The target was UPF0738 protein ABC2521 from Bacillaceae.

Target sequence: MKQYKVSAIEVDEEASTVELEEEIDAQLAARLKPGKRVLVDSDQYAFIYILEDEEAFYAIRFEKNVWPALNEAHKLKTSYYVKLNEHTRLALVDMEEELVFLLENIRGNGNYGEAFEQAVNDAF

Starting nanobody, numbered sequentially along the chain: EVQLVESGGGLVQPGRSLTLSCAASGFLFSENVMGWYRQAPGKQRELVAAIFEDKGKYADSVKGRFTISRDNAKNSIYLQMNSLRPEDTALYYCAAILFMTMREYWGQGTQVTVSS

Modelled complex:
Amino acid sequence: MKQYKVSAIEVDEEASTVELEEEIDAQLAARLKPGKRVLVDSDQYAFIYILEDEEAFYAIRFEKNVWPALNEAHKLKTSYYVKLNEHTRLALVDMEEELVFLLENIRGNGNYGEAFEQAVNDAF
Amino acid sequence: EVQLVESGGGLVQPGRSLTLSCAASGFLFSENVMGWYRQAPGKQRELVAAIFEDKGKYADSVKGRFTISRDNAKNSIYLQMNSLRPEDTALYYCAAILFMTMREYWGQGTQVTVSS
């Protein structure tokens, strides 16, 4: 599964814009749709938003370096958009709802591991 | 320990069908991304089909001919391959990406050869 690493999050009062380290080409960007699910990578300390097209699943990785900005967006309850390239933005539908559920589920859940749980508690 | 074991490959004539199976152990299936990849000699490994929850995805070259499915009770995924063509000849791999860690696991592969 192709994964795109987040480089920064620009947080405004109503909307946050997620920037990627790598641009997505115009053909793929035009096909991408929000997968409406957030998963966890407890080994690499990341939250993963799923994207999809007709052929595959893709991932956007929110690693620890962007967790301070992600927490700011979370506290303000902004909507989320990812900048796929200079011409295309995509709404990350259900991003905040999924994140809220995960943050609640991680607390006290041994399945994620103590180190990951502590890192989440420290950042959010 | 996570293990993925493919089976069902073989030599078949063009236009015929095969079903590939992948038995998984060491994890519960229901919330993981699973899929089939293939690699022909001298080519890069490519995604053939993927399944997440109830959503199946297919490479353009196999749409309408191949179907991915999941049986949670048997902890298995399947690839039904219909109307096989010589260009479908490849080593087919089962793969999983596990929820919580995003670790990737791969089987050893099963050979499919389509030849007249």
């Amino acid at each position: 599964m192709k994964q795109y690493k987040v480089s920064a999050i620009e947080v405004d009062e109503e909307a946050s814009t997620v920037e990627l380290e790598e641009e997505i080409d115009a053909q793929l960007a035009a096909r991408l749709k929000p997968g409406k699910r957030v998963l966890v990578d407890s080994d690499q300390y990341a939250f993963i938003y799923i994207l999809e097209d007709e052929e595959a699943f893709y991932a956007i990785r929110f690693e620890k370096n962007v967790w301070p900005a992600l927490n700011e967006a979370h506290k303000l309850k902004t909507s989320y958009y990812v900048k796929l390239n200079e011409h295309t933005r995509l709404a990350l539908v259900d991003m905040e709802e999924e994140l809220v559920f995960l943050l609640e589920n991680i607390r006290g859940n041994g399945n994620y591991g103590e180190a990951f749980e502590q890192a989440v508690n420290d950042a959010f | 320990e996570v293990q993925l074991v493919e089976s069902g490959g073989g030599l078949v004539q063009p236009g015929r069908s095969l079903t590939l199976s992948c038995a998984a152990s060491g994890f519960l299936f229901s919330e993981n991304v699973m899929g089939w990849y293939r690699q022909a000699p001298g080519k890069q490994r490519e995604l053939v089909a993927a399944i997440f929850e109830d959503k199946g995805k297919y490479a353009d070259s196999v749409k309408g001919r191949f179907t991915i499915s999941r049986d949670n009770a048997k902890n298995s995924i399947y690839l039904q391959m219909n109307s096989l063509r010589p260009e479908d000849t490849a080593l087919y791999y089962c793969a999983a990406i596990l929820f919580m860690t995003m670790r990737e696991y791969w089987g050893q592969g099963t050979q499919v050869t389509v030849s007249s």

All structures and binding outcomes described here were computed, and none was measured.

The first variant, Glu53→Gly + Arg103→Lys, was predicted to bind worse than the starting nanobody, which remained the working design. Glu53 in the binder's CDR2 had formed a salt bridge with target Arg37, and glycine made no lasting contact in its place. In CDR3, lysine kept the bridge from position 103 to target Asp43, while binder Val33 settled against target Phe57. The lost charge pair was a plausible cost, but either swap could have contributed.

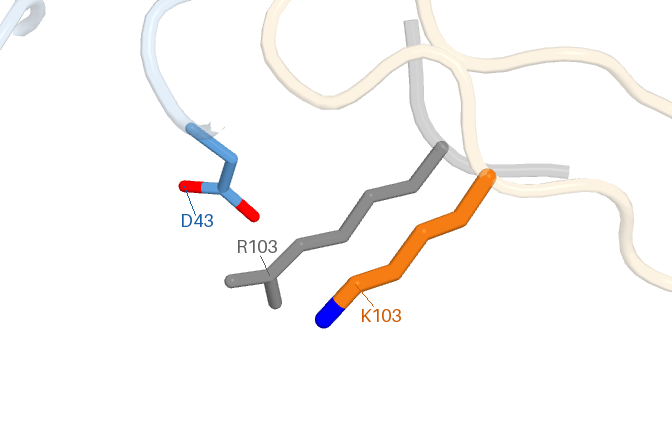
Arg103→Lys is shown beside target Asp43, with the old side chain in gray, the new one in orange and the target residue in blue. These views use one predicted model apiece and draw its polar contacts as dashes; only those that persist from model to model count as bonds in the text.

Arg103→Gln was predicted to destabilize the complex. Glutamine is polar but neutral, and it held no steady contact where arginine had paired with Asp43 in a target loop. The neighbouring binder Met102 also lost touch with target Ile48, suggesting that the arginine helped to seat this stretch of CDR3.

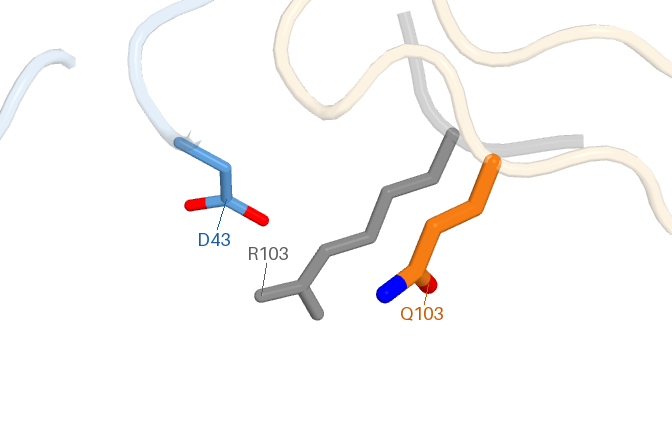
Arg103→Gln is shown with target Asp43.

With Glu53→Asp + Lys55→Arg, predicted binding was far worse. These CDR2 residues had made salt bridges to target Arg37 and Glu52, respectively, and the variant could not be placed reliably on the target. Both swaps preserved charge, but aspartate is shorter than glutamate and arginine ends in a broader group than lysine. Reach or shape may therefore have mattered at one or both sites.

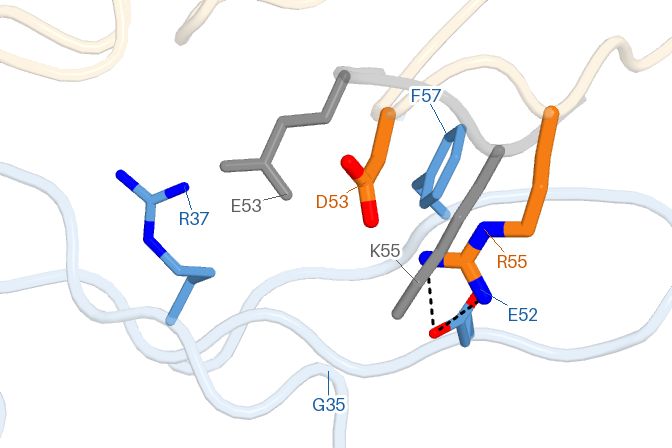
Glu53→Asp + Lys55→Arg appears among target Gly35, Arg37, Glu52 and Phe57.

Lys57→Thr + Thr101→Trp was predicted to destabilize the complex severely. Lys57 in CDR2 had lain along the target segment from Glu52 to Phe57, pairing with Glu52 and hydrogen bonding to the backbone of Asp53. Thr101 in CDR3 had rested against target Asp43. No dependable pose emerged for the variant. Threonine lacks the length and charge that seemed to suit that acidic loop, and tryptophan may have crowded CDR3, but the two effects could not be separated.

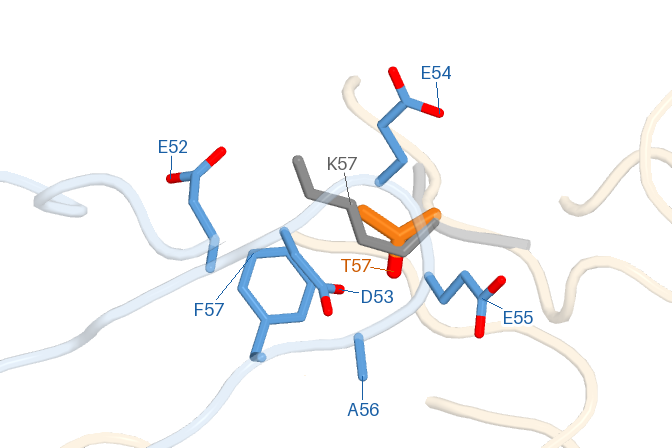
Lys57→Thr is laid onto the earlier design's pose beside target Glu52 through Phe57.

The CDR3 variant Met100→Tyr + Met102→Lys was expected to bind much worse. Met100 had leaned on target Asn111 and Tyr112 in a helix, its backbone hydrogen bonding to target Val40 and Ser42. Met102 had nestled against the target's strand residues Leu39, Asp41 and Ile48. The variant's position was uncertain. A rigid ring may have fitted less well than flexible methionine, or a charge may have been costly beside the leucine and isoleucine.

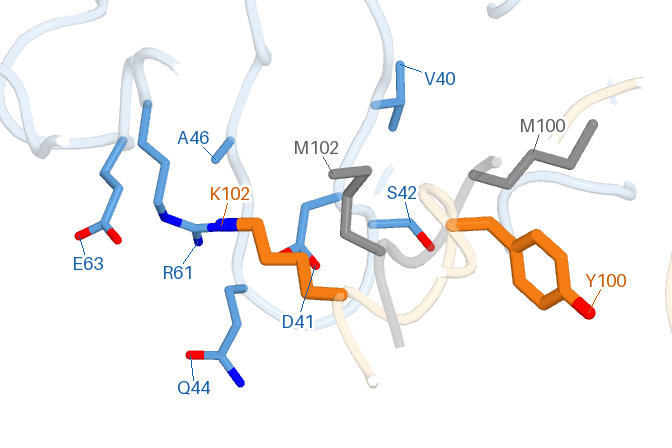
Met100→Tyr + Met102→Lys is overlaid on the earlier pose near target Val40, Asp41, Ser42, Gln44, Ala46, Arg61 and Glu63.

Arg103→Phe greatly weakened predicted binding. An aromatic ring cannot replace the salt bridge to target Asp43, and no convincing arrangement of the complex remained. The penalty exceeded that for glutamine, perhaps because phenylalanine both removed the charge and brought a bulky nonpolar group toward a carboxylate.

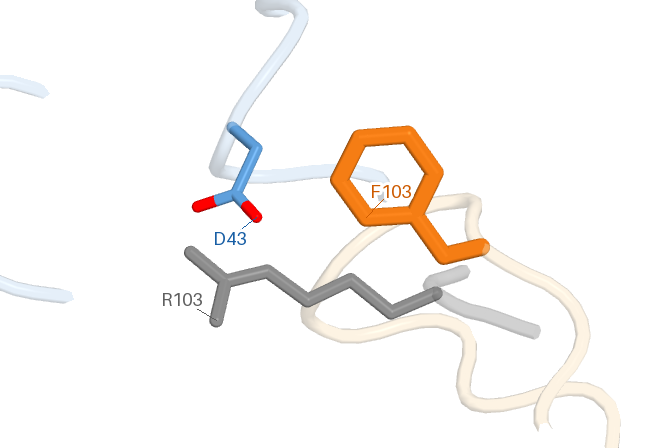
Arg103→Phe is superimposed on the earlier pose next to target Asp43.

For Tyr58→Glu + Thr101→Val, the prediction was a far less stable complex. Tyr58 in CDR2 had shared a backbone hydrogen bond with target Glu54, and Thr101 had touched target Asp43, but the new residues could not be located with confidence. Glutamate may have been repelled by the target's acidic loop. Valine kept threonine's shape while dropping its hydroxyl, and its share of the loss was unknown.

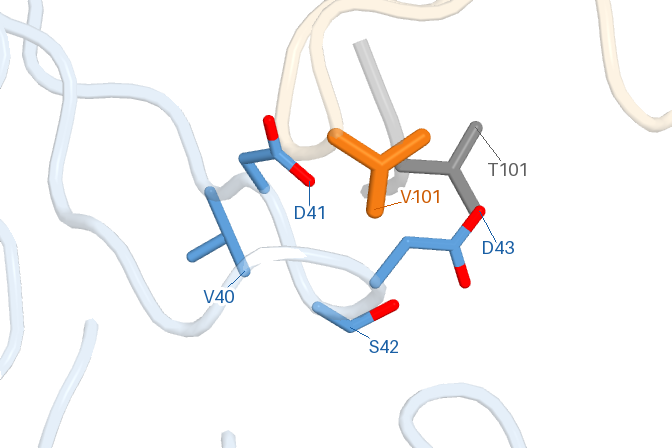
Thr101→Val is laid onto the earlier pose alongside target Val40, Asp41, Ser42 and Asp43.

Glu53→Lys + Tyr58→Phe was predicted to bind far worse, and it yielded no trustworthy pose. The first swap put a positive charge where glutamate had paired with target Arg37, making repulsion a reasonable suspect. Tyr58 had bonded to target Glu54 through its backbone, which phenylalanine could in principle also do, although that swap was not tested alone.

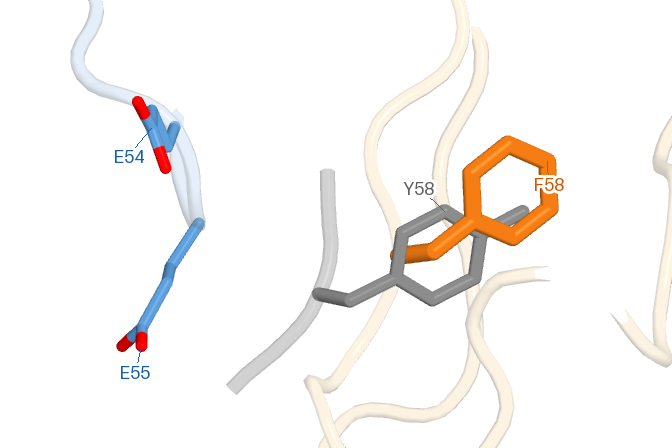
Tyr58→Phe is shown with target Glu54 and Glu55.

A large predicted destabilization followed Val33→Asp + Ile97→Leu. Val33 in CDR1 had only grazed target Phe57, while Ile97 in CDR3 had sat against target Met1. The variant had no well-defined placement. Aspartate probably suited those nonpolar neighbours poorly, though leucine's different branching could also have disturbed the fit.

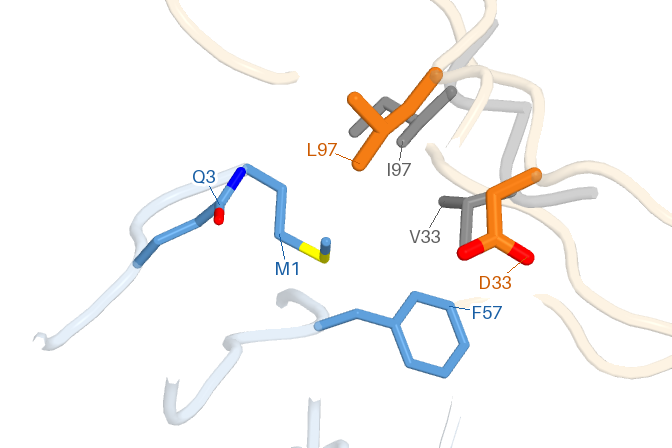
Val33→Asp + Ile97→Leu is overlaid on the earlier pose with target Met1, Gln3 and Phe57.

Val33→Ile was predicted to stabilize the complex greatly, and this variant became the working design. Where valine had just brushed target Phe57, isoleucine packed against target Met1. Binder Lys55 gained close contact with target Glu52, and the backbone hydrogen bond to target Val40 passed from binder Met100 to Phe99. The extra carbon probably filled nonpolar space that valine had left open, with small adjustments spreading into the other two binding loops.

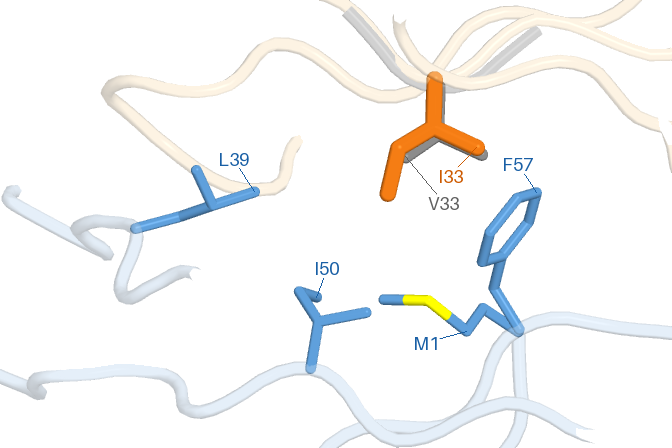
Val33→Ile appears among target Met1, Leu39, Ile50 and Phe57.

On the Ile33 background, Phe52→Tyr was predicted to bind much worse. This CDR2 phenylalanine had lain against target Arg37, Leu39, Ile50 and Phe57, and with tyrosine the nanobody no longer had a reliable pose. The only addition was a hydroxyl, which may have been hard to accommodate on that largely hydrophobic surface as this design sat on it.

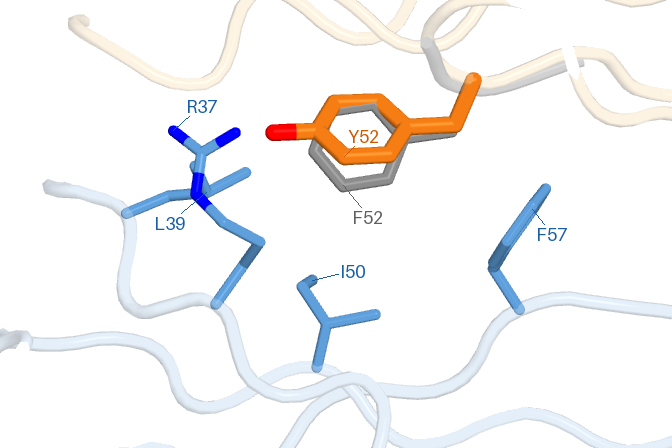
Phe52→Tyr is superimposed on the earlier pose with target Arg37, Leu39, Ile50 and Phe57.

Arg103→Lys, now tried alone, was predicted to destabilize the complex sharply. Lysine retained the salt bridge to target Asp43, and the contact that disappeared was elsewhere, in the packing of binder Lys55 against target Glu52. This did not readily explain so large a loss. Arginine's flat guanidinium group may have offered a hydrogen-bonding geometry that lysine's amine could not match.

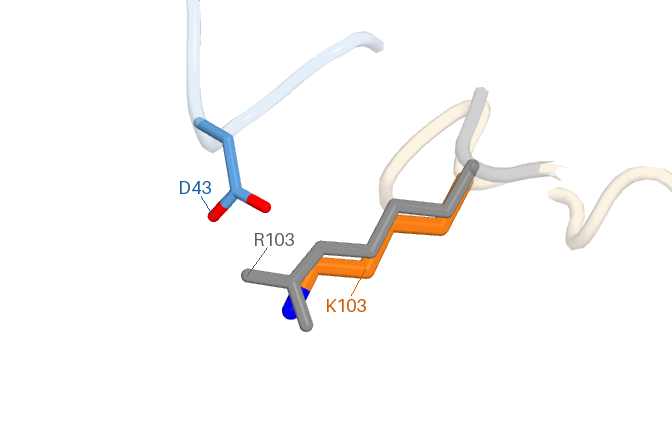
Arg103→Lys is drawn next to target Asp43.

Gly56→Thr + Phe99→Ala was predicted to bind better, and both swaps joined Ile33 in the working design. Position 56 in CDR2 had no persistent target contact before or after. In CDR3, alanine kept both the packing against target Leu39 and the backbone hydrogen bond to target Val40, so neither required the ring. Binder Tyr58 lost its backbone bond to target Glu54. The contacts left the gain unexplained: threonine might have stiffened CDR2, or alanine might have relieved crowding.

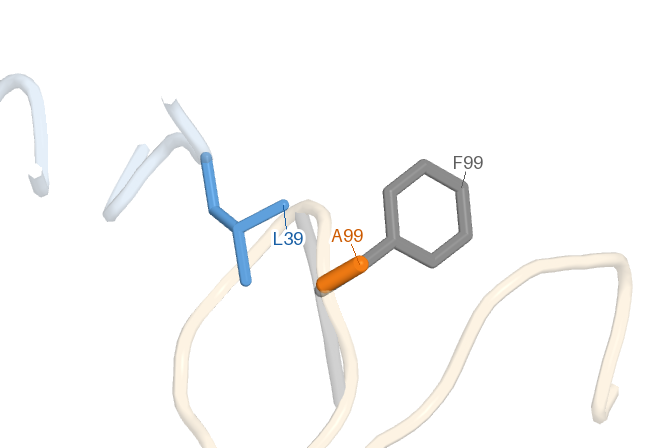
Phe99→Ala is shown against target Leu39.

Compared with that new working design, Lys57→Gln was expected to bind far worse. Lysine had contacted the whole target stretch from Glu52 to Phe57, including the salt bridge to Glu52 and the hydrogen bond to the Asp53 backbone. With glutamine, the binding arrangement became uncertain. Since glutamine retains much of the length and can still donate hydrogen bonds, the result pointed to a need for positive charge beside this acidic loop.

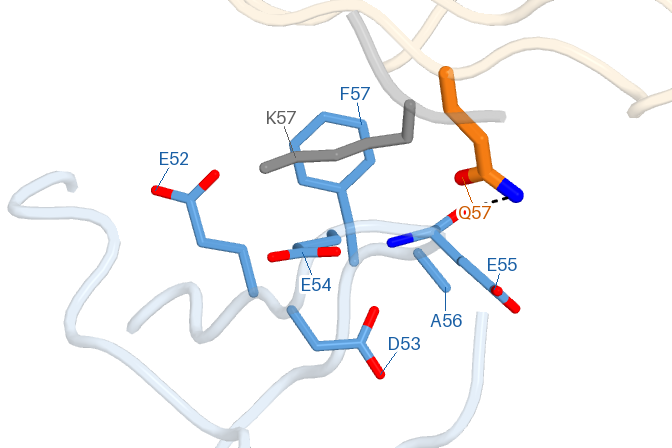
Lys57→Gln is shown along target Glu52 through Phe57.

Lys57→Ser also brought a steep fall in predicted stability, with no credible pose. Serine is neutral and short, so it presumably could neither replace the charge pair with target Glu52 nor cover the adjoining loop. This agreed with the glutamine variant and with the earlier pair that had put threonine here.

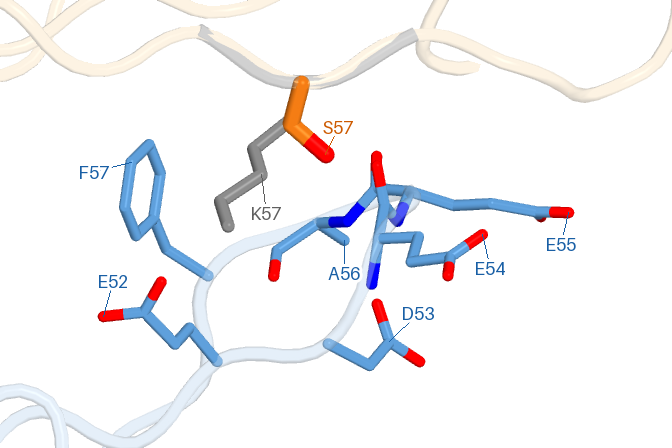
Lys57→Ser is laid onto the earlier pose beside target Glu52 through Phe57.

Phe52→Tyr + Arg103→Lys was predicted to bind worse. Tyrosine stayed against target Arg37 and Phe57 but gave up phenylalanine's contact with target Leu39, while lysine maintained the bridge to target Asp43. Each swap alone had been more damaging before Thr56 and Ala99 were present. The size of the penalty thus seemed to depend on the surrounding sequence, for reasons the contacts did not reveal.

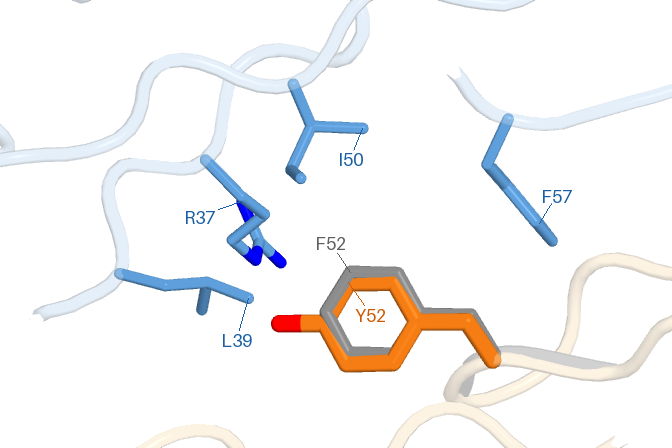
Phe52→Tyr appears with target Arg37, Leu39, Ile50 and Phe57.

With Ile33→His, the complex was predicted to be much less stable. Isoleucine had rested on target Met1, whereas the histidine variant could not be positioned with any assurance. A flat, polar ring was probably a poor substitute for an aliphatic side chain here, consistent with the outcome of the pair that included Asp33.

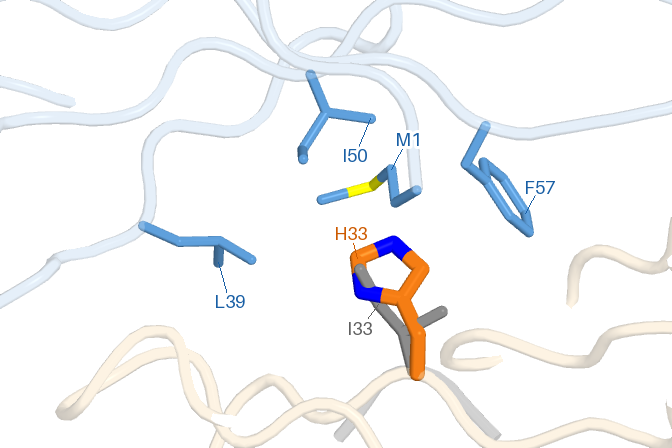
Ile33→His is overlaid on the earlier pose among target Met1, Leu39, Ile50 and Phe57.

The best design overall carried Val33→Ile + Gly56→Thr + Phe99→Ala. It was predicted to bind far better than the starting nanobody, and its interface was modelled with confidence.

Final sequence: EVQLVESGGGLVQPGRSLTLSCAASGFLFSENIMGWYRQAPGKQRELVAAIFEDKTKYADSVKGRFTISRDNAKNSIYLQMNSLRPEDTALYYCAAILAMTMREYWGQGTQVTVSS

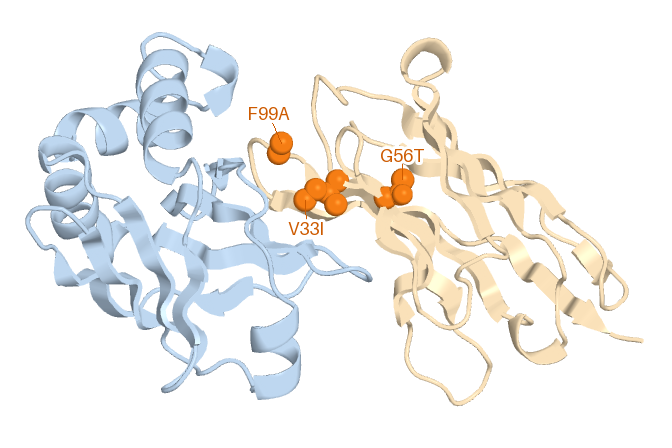
The whole final complex is shown with the target in pale blue, the binder in pale orange and the side chains that differ from the start as orange spheres.

Taken together, the predictions favored a binder that covered the target's Met1, Leu39, Ile48 and Phe57 with nonpolar side chains. Isoleucine at binder position 33 gave the clearest gain, and phenylalanine was preferred to tyrosine at 52. Binder Ile97, Met100 and Met102 added packing, although they were only varied in pairs. Binder residues 99 to 101 held target Val40 and Ser42 through backbone hydrogen bonds, and a small alanine sufficed at 99, at least alongside Thr56.

Around that surface, the predictions favored complementary charges of particular shapes: binder Lys55 and especially Lys57 at target Glu52 and its acidic loop, binder Glu53 at target Arg37, and binder Arg103 at target Asp43. In the final model, binder Glu31 also paired with target Arg37, and framework Lys63 with target Glu54, though neither position was varied. The changes to avoid were neutral residues at binder positions 57 or 103, polar groups on the hydrophobic surface and, on the weaker evidence of paired swaps, like charges facing each other. Even keeping the charge was no guarantee, since arginine was preferred to lysine at 103 although both formed the salt bridge.